Biochemist: A glutamate on one of this target's loops meets both chains of our antibody Fv. The target is a YCII-related domain-containing protein from Pseudomonadota: MTRWVVIFDDNPEMLDVRRKSGAQHLDYLRANSTKILIGGGLRNAPGEPFVGGLWVVEADGRDEIVKLVENDPYYHPEFRSFKILTWGKALEDRTTTL

The starting Fv is: VH: EVQLQQSGTVLARPGASVKMSCEASGYNFILQSIHWVKQRPGQGLEWIGAILPRNDFTSYIQKFKGKAKLTAVTSTTSVYMELSSLTNEDSAVYYCTLLVVSEQNFYWGQGTLVTVSA VL: EIVLTQSPVTLSVTPGDSVSLSCRASRDVGINFHWFQQTSHESPRLLIKYVSIRNSGIPSRFSGSGSGTDFTLSINSVETEDFGMYFCQQTKFRPWTFGGGTKLEIK

A model of the two together, with the target as the first chain:
Amino acid sequence: MTRWVVIFDDNPEMLDVRRKSGAQHLDYLRANSTKILIGGGLRNAPGEPFVGGLWVVEADGRDEIVKLVENDPYYHPEFRSFKILTWGKALEDRTTTL
Amino acid sequence: EVQLQQSGTVLARPGASVKMSCEASGYNFILQSIHWVKQRPGQGLEWIGAILPRNDFTSYIQKFKGKAKLTAVTSTTSVYMELSSLTNEDSAVYYCTLLVVSEQNFYWGQGTLVTVSA
Amino acid sequence: EIVLTQSPVTLSVTPGDSVSLSCRASRDVGINFHWFQQTSHESPRLLIKYVSIRNSGIPSRFSGSGSGTDFTLSINSVETEDFGMYFCQQTKFRPWTFGGGTKLEIK
Repeated sequence: MTRWVVIFDDNPEMLDVRRKSGAQHLDYLRANSTKILIGGGLRNAPGEPFVGGLWVVEADGRDEIVKLVENDPYYHPEFRSFKILTWGKALEDRTTTL
Repeated sequence: EVQLQQSGTVLARPGASVKMSCEASGYNFILQSIHWVKQRPGQGLEWIGAILPRNDFTSYIQKFKGKAKLTAVTSTTSVYMELSSLTNEDSAVYYCTLLVVSEQNFYWGQGTLVTVSA
Repeated sequence: EIVLTQSPVTLSVTPGDSVSLSCRASRDVGINFHWFQQTSHESPRLLIKYVSIRNSGIPSRFSGSGSGTDFTLSINSVETEDFGMYFCQQTKFRPWTFGGGTKLEIK
């Protein structure tokens, strides 16, 4: 089990998908919380429209994460791209609650 | 191999509706949008709209809102376009087309000819 | 809506000539820009994808260049099968839009 980050980059049309599928997306995050440890939306500043998203994920490999992305109600191949990177805490003994 | 197979030629009268199909194969159907394009004889290409079967998300260019309706049937990996209130201006070849984003590739159906005449 | 303006409208050449077709976008479309050929009564055939990447099976005499709003399709030494219509397309923003076309015809 390795820790990863998924960084989503959205074009403006993604806002329509968010409006249509927001509740289903939240249900999806809850259902997959053992893998998608925390997820959130990205904005350029408070109050601005969403421009992407970020997930912290624990998974065995990139293929598992791609399936998690593809099964998300927010999935749209033309409005949203994503990058999958491994991620580790710089201070390994540091913990915090968000 | 990715293939898009479209339904055959349609002859229709003004005021009627037509429903045409695009059967897709060779990729994961629910993960890519199918787009529709109109071409009148001797004219350029005009984008109509698209559907993503994963969640039935649709987009249409303004002039086709209320005119075209896109639906997807996952069990047959098919997309349908219904054109309503047909006029002579609807006489065209209609293509379905597909961008498989991960391959950076486009695929086109062979087209469906619609002829509207009194 | 992004307007794509192709020029020239018609290009008359002799086989063996080298030609360039132009397409200008009304806004920056980045690399989401493609060239198609349509000969006769067939569906459009993808030639060049993402500005400059030749599609599989496309002869090396076809090449694409440009950036942002100005794009060029080059055909080095036109062959008889190359005559027909050429369309540019942008896919950065919906609605997807096409240029009006350039007809490549025999002189």

How do they fit together?

Structural biologist: All structures and changes in binding here are predicted, not measured. Numbering runs sequentially along each chain; HC and LC mark the antibody's heavy and light chains, and unprefixed residues are the target's. That glutamate, Glu78, hydrogen-bonds to HC His35 and forms a salt bridge with LC Arg94. Nearby, HC Leu31 and HC Leu52 lie along Tyr75, His76 and Pro77, while HC Phe57 rests against Asp16, Val17 and Phe79.

Biochemist: What does HC Arg54Lys do?

Structural biologist: It scores far below the start. The arginine, in CDR-H2, leans on Asn71 and hydrogen-bonds to the backbone of Glu70 and Asn71. Lysine keeps the charge without the branched hydrogen-bonding tip, but the mutant cannot be placed reliably, so the cause is uncertain.

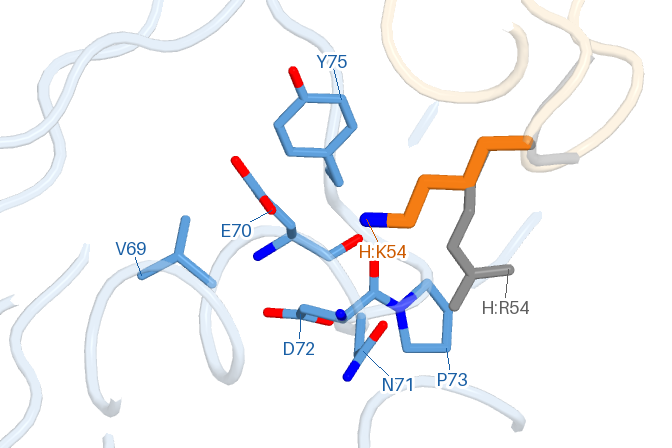
HC Arg54Lys is overlaid on the earlier pose near Glu70 and Asn71, with the old side chain gray, the new orange and target residues blue. The close-ups each come from a single predicted structure, whose polar contacts are dashed; the text follows the consensus of the predictions, so the two can differ.

Biochemist: And HC Leu31Val + HC Arg54Val + HC Phe57Ile?

Structural biologist: This is expected to be a far weaker binder than the start. Smaller, beta-branched residues replace side chains that reach Glu70, Asn71, Tyr75 and the Val17 patch. They may fall short, but there is no dependable pose to show it.

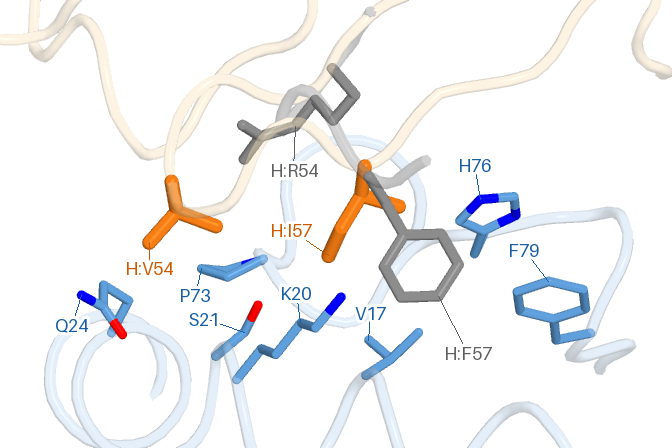
HC Phe57Ile and HC Arg54Val appear with Val17, Pro73 and Phe79.

Biochemist: What about HC Phe57Val alone?

Structural biologist: It scores below the start. Valine keeps Val17 and picks up His76, but loses Asp16 and Phe79. It is probably too small to span helix and loop as the ring does.

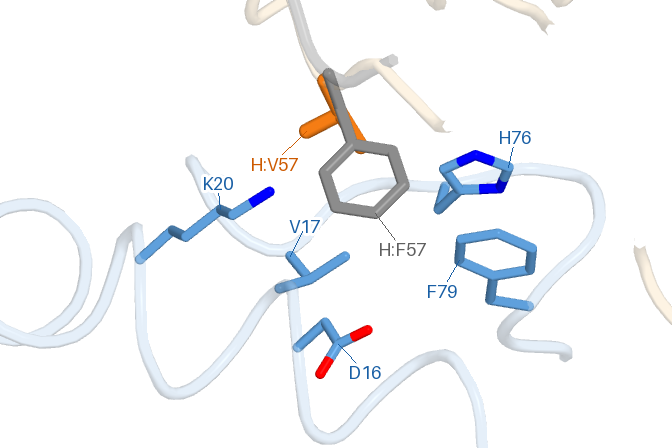
HC Phe57Val is shown with Asp16, Val17, His76 and Phe79.

Biochemist: How does HC Asn55Ala + HC Leu99Ile + LC Lys92Arg fare?

Structural biologist: It scores far below the start. Originally, the HC Asn55 backbone hydrogen-bonds to Lys20, while HC Leu99 grazes Glu78 and LC Lys92 grazes Asn11. The mutant's placement is uncertain, and no single mutation can be blamed.

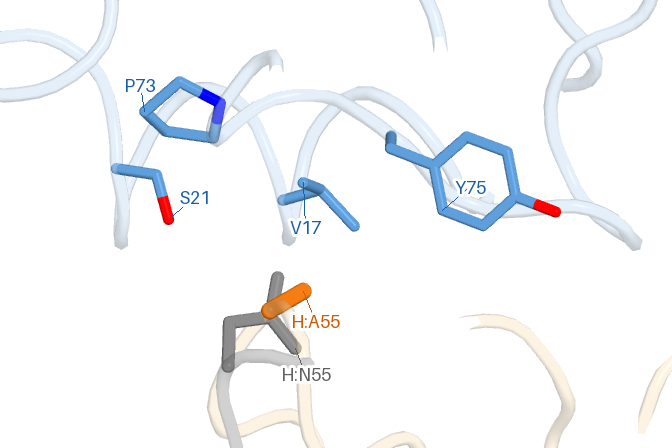
HC Asn55Ala is overlaid on the earlier pose near Val17, Pro73 and Tyr75.

Biochemist: What happens with LC Phe93Arg?

Structural biologist: It scores above the start and becomes the best design so far. This CDR-L3 phenylalanine only brushes Glu13; arginine settles against Pro12, and neighboring LC Arg94 gains packing on Glu13. A long, positive side chain plausibly suits this acidic helix, although no new salt bridge appears.

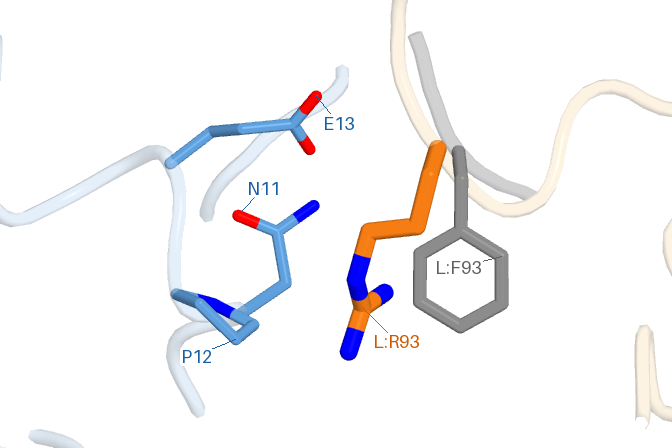
LC Phe93Arg is shown with Asn11, Pro12 and Glu13.

Biochemist: And HC Arg54Lys on that background?

Structural biologist: It scores about level and is not kept. Here arginine bonds to the Glu70 backbone, whereas lysine bonds to the Asp72 backbone and lies against Asn71 and Tyr75, apparently an even trade. The contacts don't explain why the same mutation costs the starting design so much.

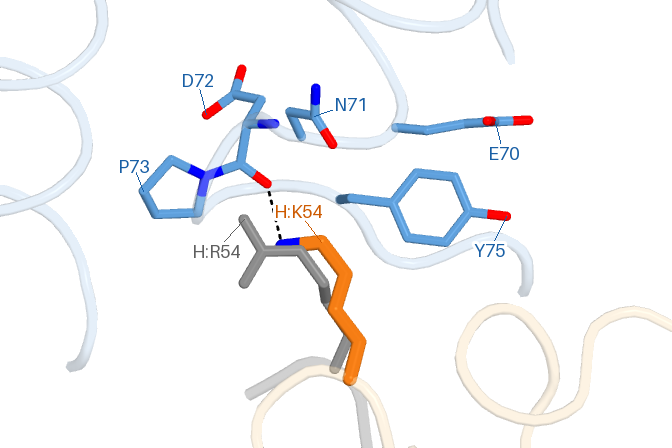
HC Arg54Lys appears with Glu70, Asn71, Asp72 and Tyr75.

Biochemist: What of HC Asn55Asp + HC Leu99Glu + LC Arg94Ser?

Structural biologist: A far weaker binder is expected. Serine hydrogen-bonds to Glu78 but gives up the salt bridge and the contacts with Glu13 and Phe79, and the pose shifts. Neither new carboxylate finds a firm partner. Adding negative charge near an acidic surface may hurt, though the effects aren't separable.

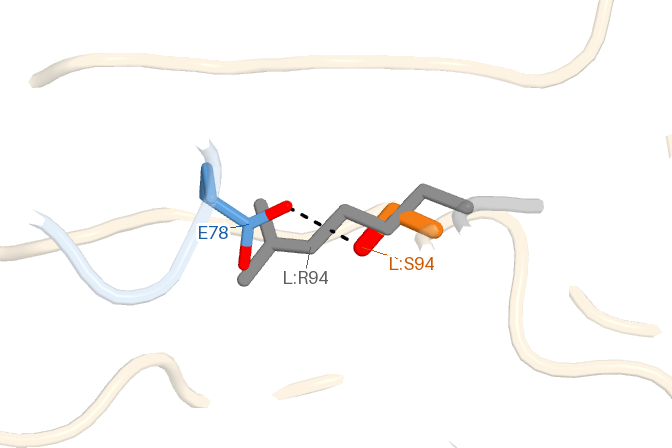
LC Arg94Ser is shown by Glu78, with the old binder overlaid on the new pose.

Biochemist: And LC Phe33Leu?

Structural biologist: Predicted binding is essentially unchanged, so phenylalanine stays. Neither residue at this CDR-L1 position keeps in contact with the target.

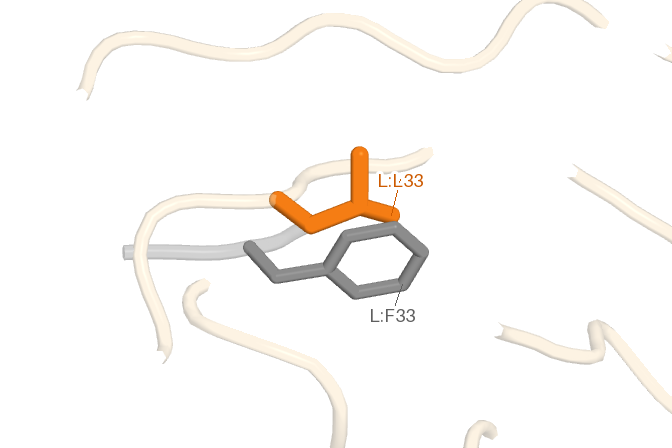
LC Phe33Leu is shown with no target residue close enough to draw.

Biochemist: How about HC Leu31Thr + HC Ser33His + HC His35Asn?

Structural biologist: This CDR-H1 mutant scores far below the best design so far. Threonine still touches Tyr75 but loses the backbone hydrogen bond to it and the Glu70 contact. Asparagine keeps a bond to Glu78. The new histidine engages His76, Pro77 and Glu78, yet HC Leu52 leaves Tyr75 and Pro77, perhaps crowded out.

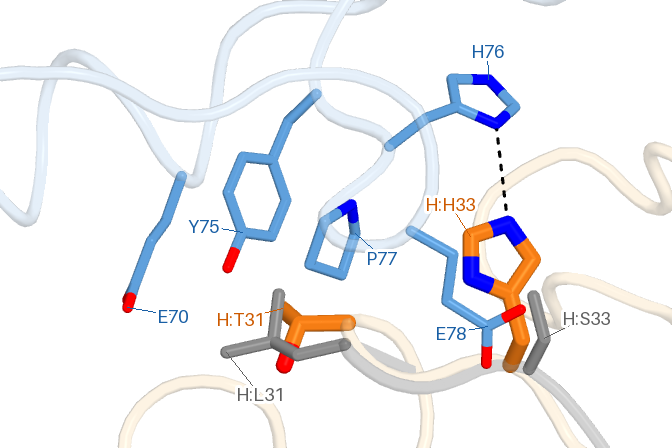
HC Leu31Thr and HC Ser33His appear with Glu70, Tyr75, His76 and Glu78.

Biochemist: What does HC Ser33Val + HC Arg54Lys + LC Asn32Lys give?

Structural biologist: It is expected to be a stronger binder, and all three mutations carry forward. Where serine skims His76 and Glu78, valine nestles against Pro77 and Glu78, though HC Val101 loses Pro77. HC Lys54 again reaches Asn71, Asp72 and Tyr75; LC Lys32 makes no lasting contact. Valine against the nonpolar proline ring is a plausible source of the gain, but no mutant isolates it.

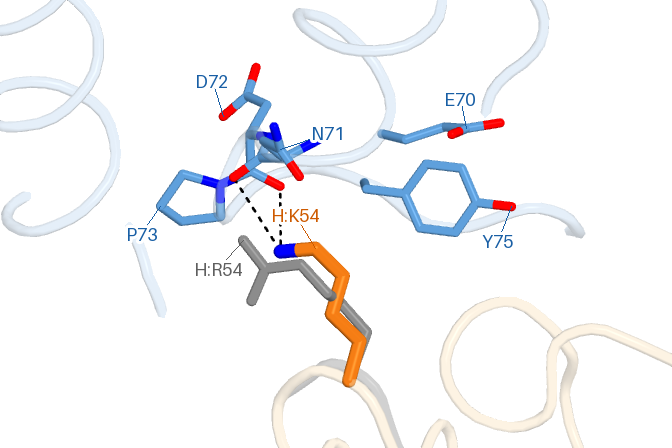
HC Arg54Lys is drawn beside Asn71, Asp72 and Tyr75.

Biochemist: And HC Leu52Phe + LC Phe33Leu + LC Asn55Asp?

Structural biologist: It scores about the same and is set aside. HC Phe52 covers Tyr75, His76 and Pro77 just as leucine does, and both LC positions stay off the target. The ring finds no new partner, and some neighboring contacts lapse, including HC Phe57 with Phe79.

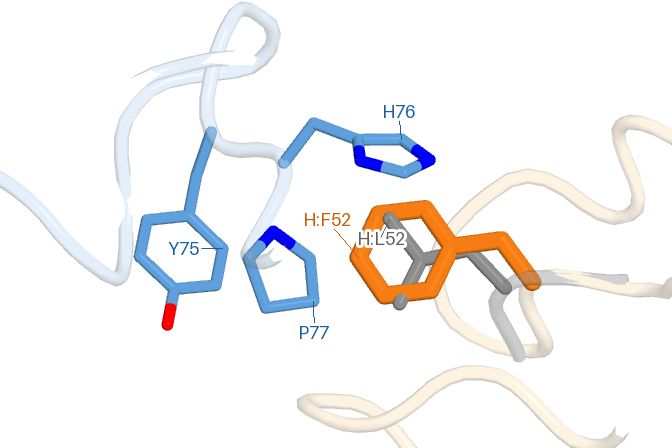
HC Leu52Phe is shown with Tyr75, His76 and Pro77.

Biochemist: What about HC His35Arg + HC Leu52Gly + LC Arg93His?

Structural biologist: That scores far below the best design so far. HC Arg35 gains a salt bridge to Glu78, but glycine abandons Tyr75, His76 and Pro77, LC His93 hardly reaches Pro12, and the pose moves. An added charge pair apparently cannot offset the lost packing.

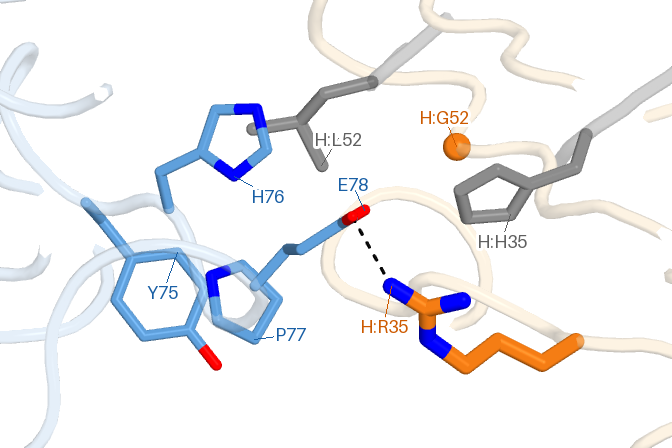
HC Leu52Gly and HC His35Arg appear with Tyr75, His76, Pro77 and Glu78.

Biochemist: How does HC Thr58Ile + HC Val100Ile + HC Gln104Lys do?

Structural biologist: It scores above the best design so far and takes its place. None of these CDR-H2 and CDR-H3 positions steadily touches the target before or after, so the contacts don't explain the gain. An effect on loop shape or overall charge is possible.

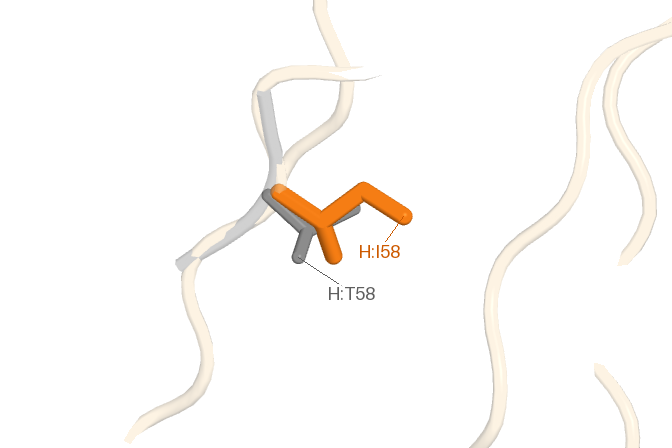
HC Thr58Ile is shown with no target residue near enough to draw.

Biochemist: And HC Leu31Arg + HC Leu52Thr + HC Phe57Arg?

Structural biologist: It is expected to bind far more weakly. The arginines form salt bridges with Glu70 and Asp16, but packing on Tyr75, Val17 and Phe79 goes, and threonine merely grazes His76. HC Arg57 also sits near the like-charged Lys20. These patches seem to need nonpolar cover more than opposite charges.

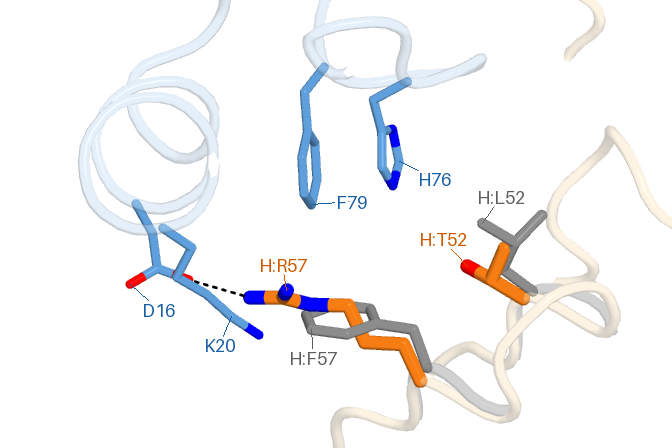
HC Phe57Arg and HC Leu52Thr appear with Asp16, Lys20 and His76, with the old binder overlaid on the new pose.

Biochemist: What does HC Asn55Leu do?

Structural biologist: It scores far below the best design so far, where the asparagine hydrogen-bonds to the Pro73 backbone. Leucine's side chain cannot, and the residue meets Val17 and Lys20 instead. The pose shifts and HC Leu31 loses Glu70 and Tyr75, suggesting that asparagine helps align the antibody on the loop.

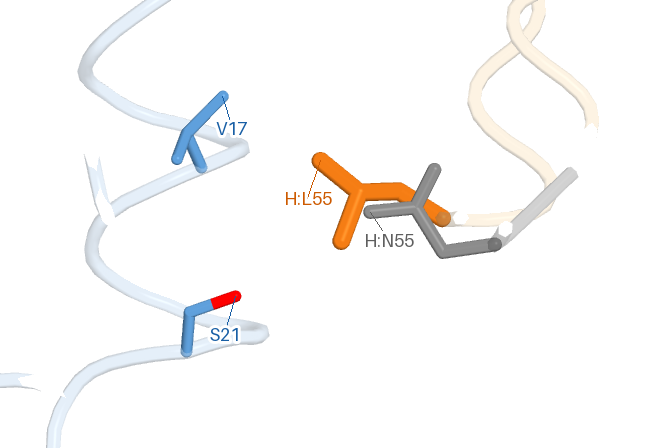
HC Asn55Leu is shown near Val17 and Ser21, with the old binder overlaid on the new pose.

Biochemist: What of HC Phe57Met + LC Arg93Ala + LC Arg94Leu?

Structural biologist: Expected binding is about equal, and the mutant is not adopted. Methionine holds Asp16 and Val17 but not Lys20 or Phe79, and alanine loses Pro12. Leucine retains the backbone bond to Glu13 and the packing on Phe79, so the Glu78 salt bridge looks dispensable in this combination.

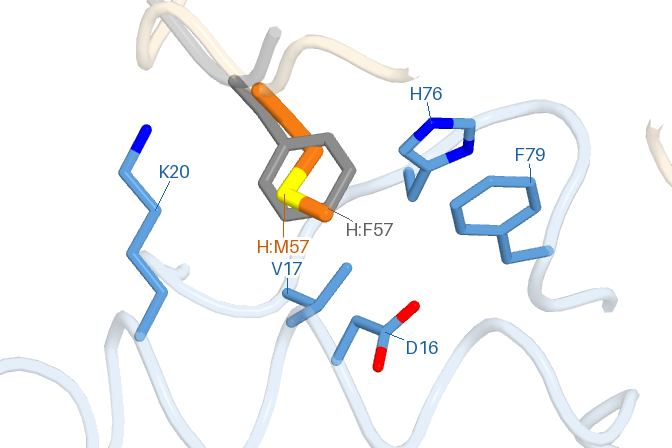
HC Phe57Met appears with Asp16, Val17, Lys20 and Phe79.

Biochemist: And HC Lys54Ile?

Structural biologist: It scores about level, and lysine stays. Isoleucine loses Asn71 and the Asp72 bond but still rests on Tyr75, while HC Asn55 gains a bond to the Tyr75 backbone. Positive charge here seems optional on this background.

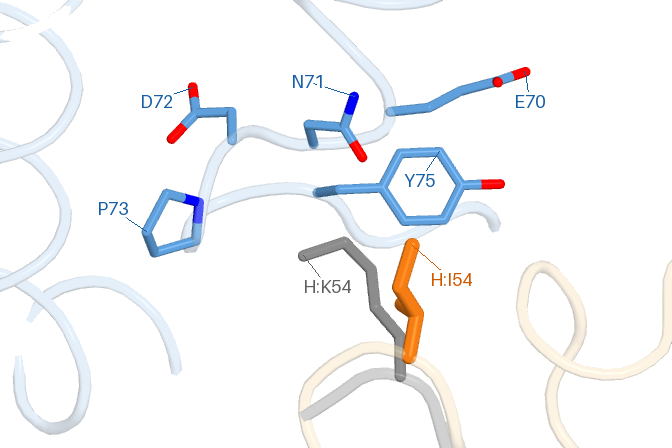
HC Lys54Ile is shown with Asn71, Asp72 and Tyr75.

Biochemist: How about HC Leu31Phe + HC Leu52Tyr + HC Phe57Tyr?

Structural biologist: It is expected to be a weaker binder. HC Tyr57 adds a hydrogen bond to Asp16, but HC positions 31, 52 and 54 all lose Tyr75. The larger rings may fit the loop poorly, though their separate effects are unknown.

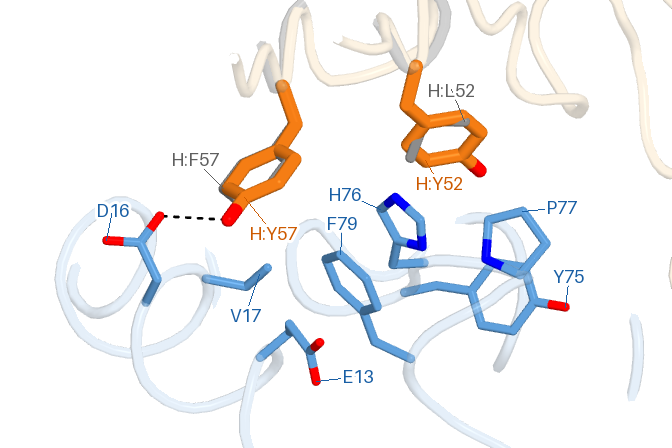
HC Phe57Tyr and HC Leu52Tyr appear with Asp16, Tyr75, His76 and Pro77.

Biochemist: Which design comes out best overall?

Structural biologist: The one carrying HC Ser33Val + HC Arg54Lys + HC Thr58Ile + HC Val100Ile + HC Gln104Lys + LC Asn32Lys + LC Phe93Arg. It scores far above the start, with a confidently predicted interface. Its sequence is: VH: EVQLQQSGTVLARPGASVKMSCEASGYNFILQVIHWVKQRPGQGLEWIGAILPKNDFISYIQKFKGKAKLTAVTSTTSVYMELSSLTNEDSAVYYCTLLIVSEKNFYWGQGTLVTVSA VL: EIVLTQSPVTLSVTPGDSVSLSCRASRDVGIKFHWFQQTSHESPRLLIKYVSIRNSGIPSRFSGSGSGTDFTLSINSVETEDFGMYFCQQTKRRPWTFGGGTKLEIK

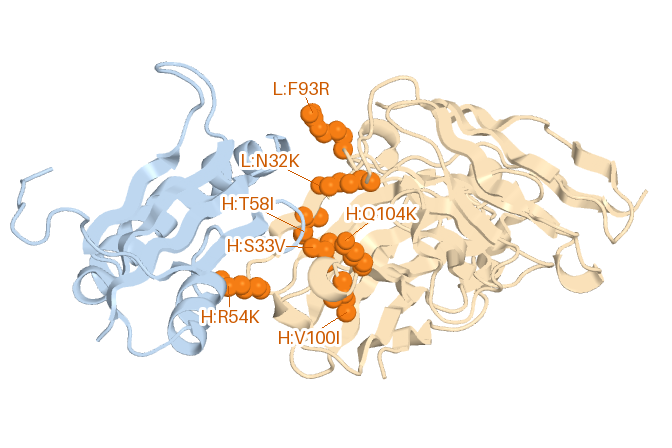
The whole final complex has the target pale blue and the binder pale orange, with side chains that differ from the start as orange spheres.

Biochemist: So what does this target want from a binder?

Structural biologist: The predictions favor medium-sized nonpolar side chains along the loop from Tyr75 to Glu78, namely HC Leu31, HC Val33 and HC Leu52, with HC His35 hydrogen-bonding to Glu78. They favor a large hydrophobic residue at HC 57 over Val17, and asparagine at HC 55 beside the Pro73 backbone. Near Pro12, arginine is preferred to phenylalanine at LC 93, while LC 94 seems to need enough bulk to reach Phe79. HC 54 tolerates arginine, lysine or isoleucine, depending on the background.

They disfavor valine at HC 57 and leucine at HC 55. Less certainly, since the mutations come in groups, they argue against shrinking HC Leu31 and HC Leu52, making both aromatic, adding acidic residues near the loop, or trading nonpolar packing for salt bridges.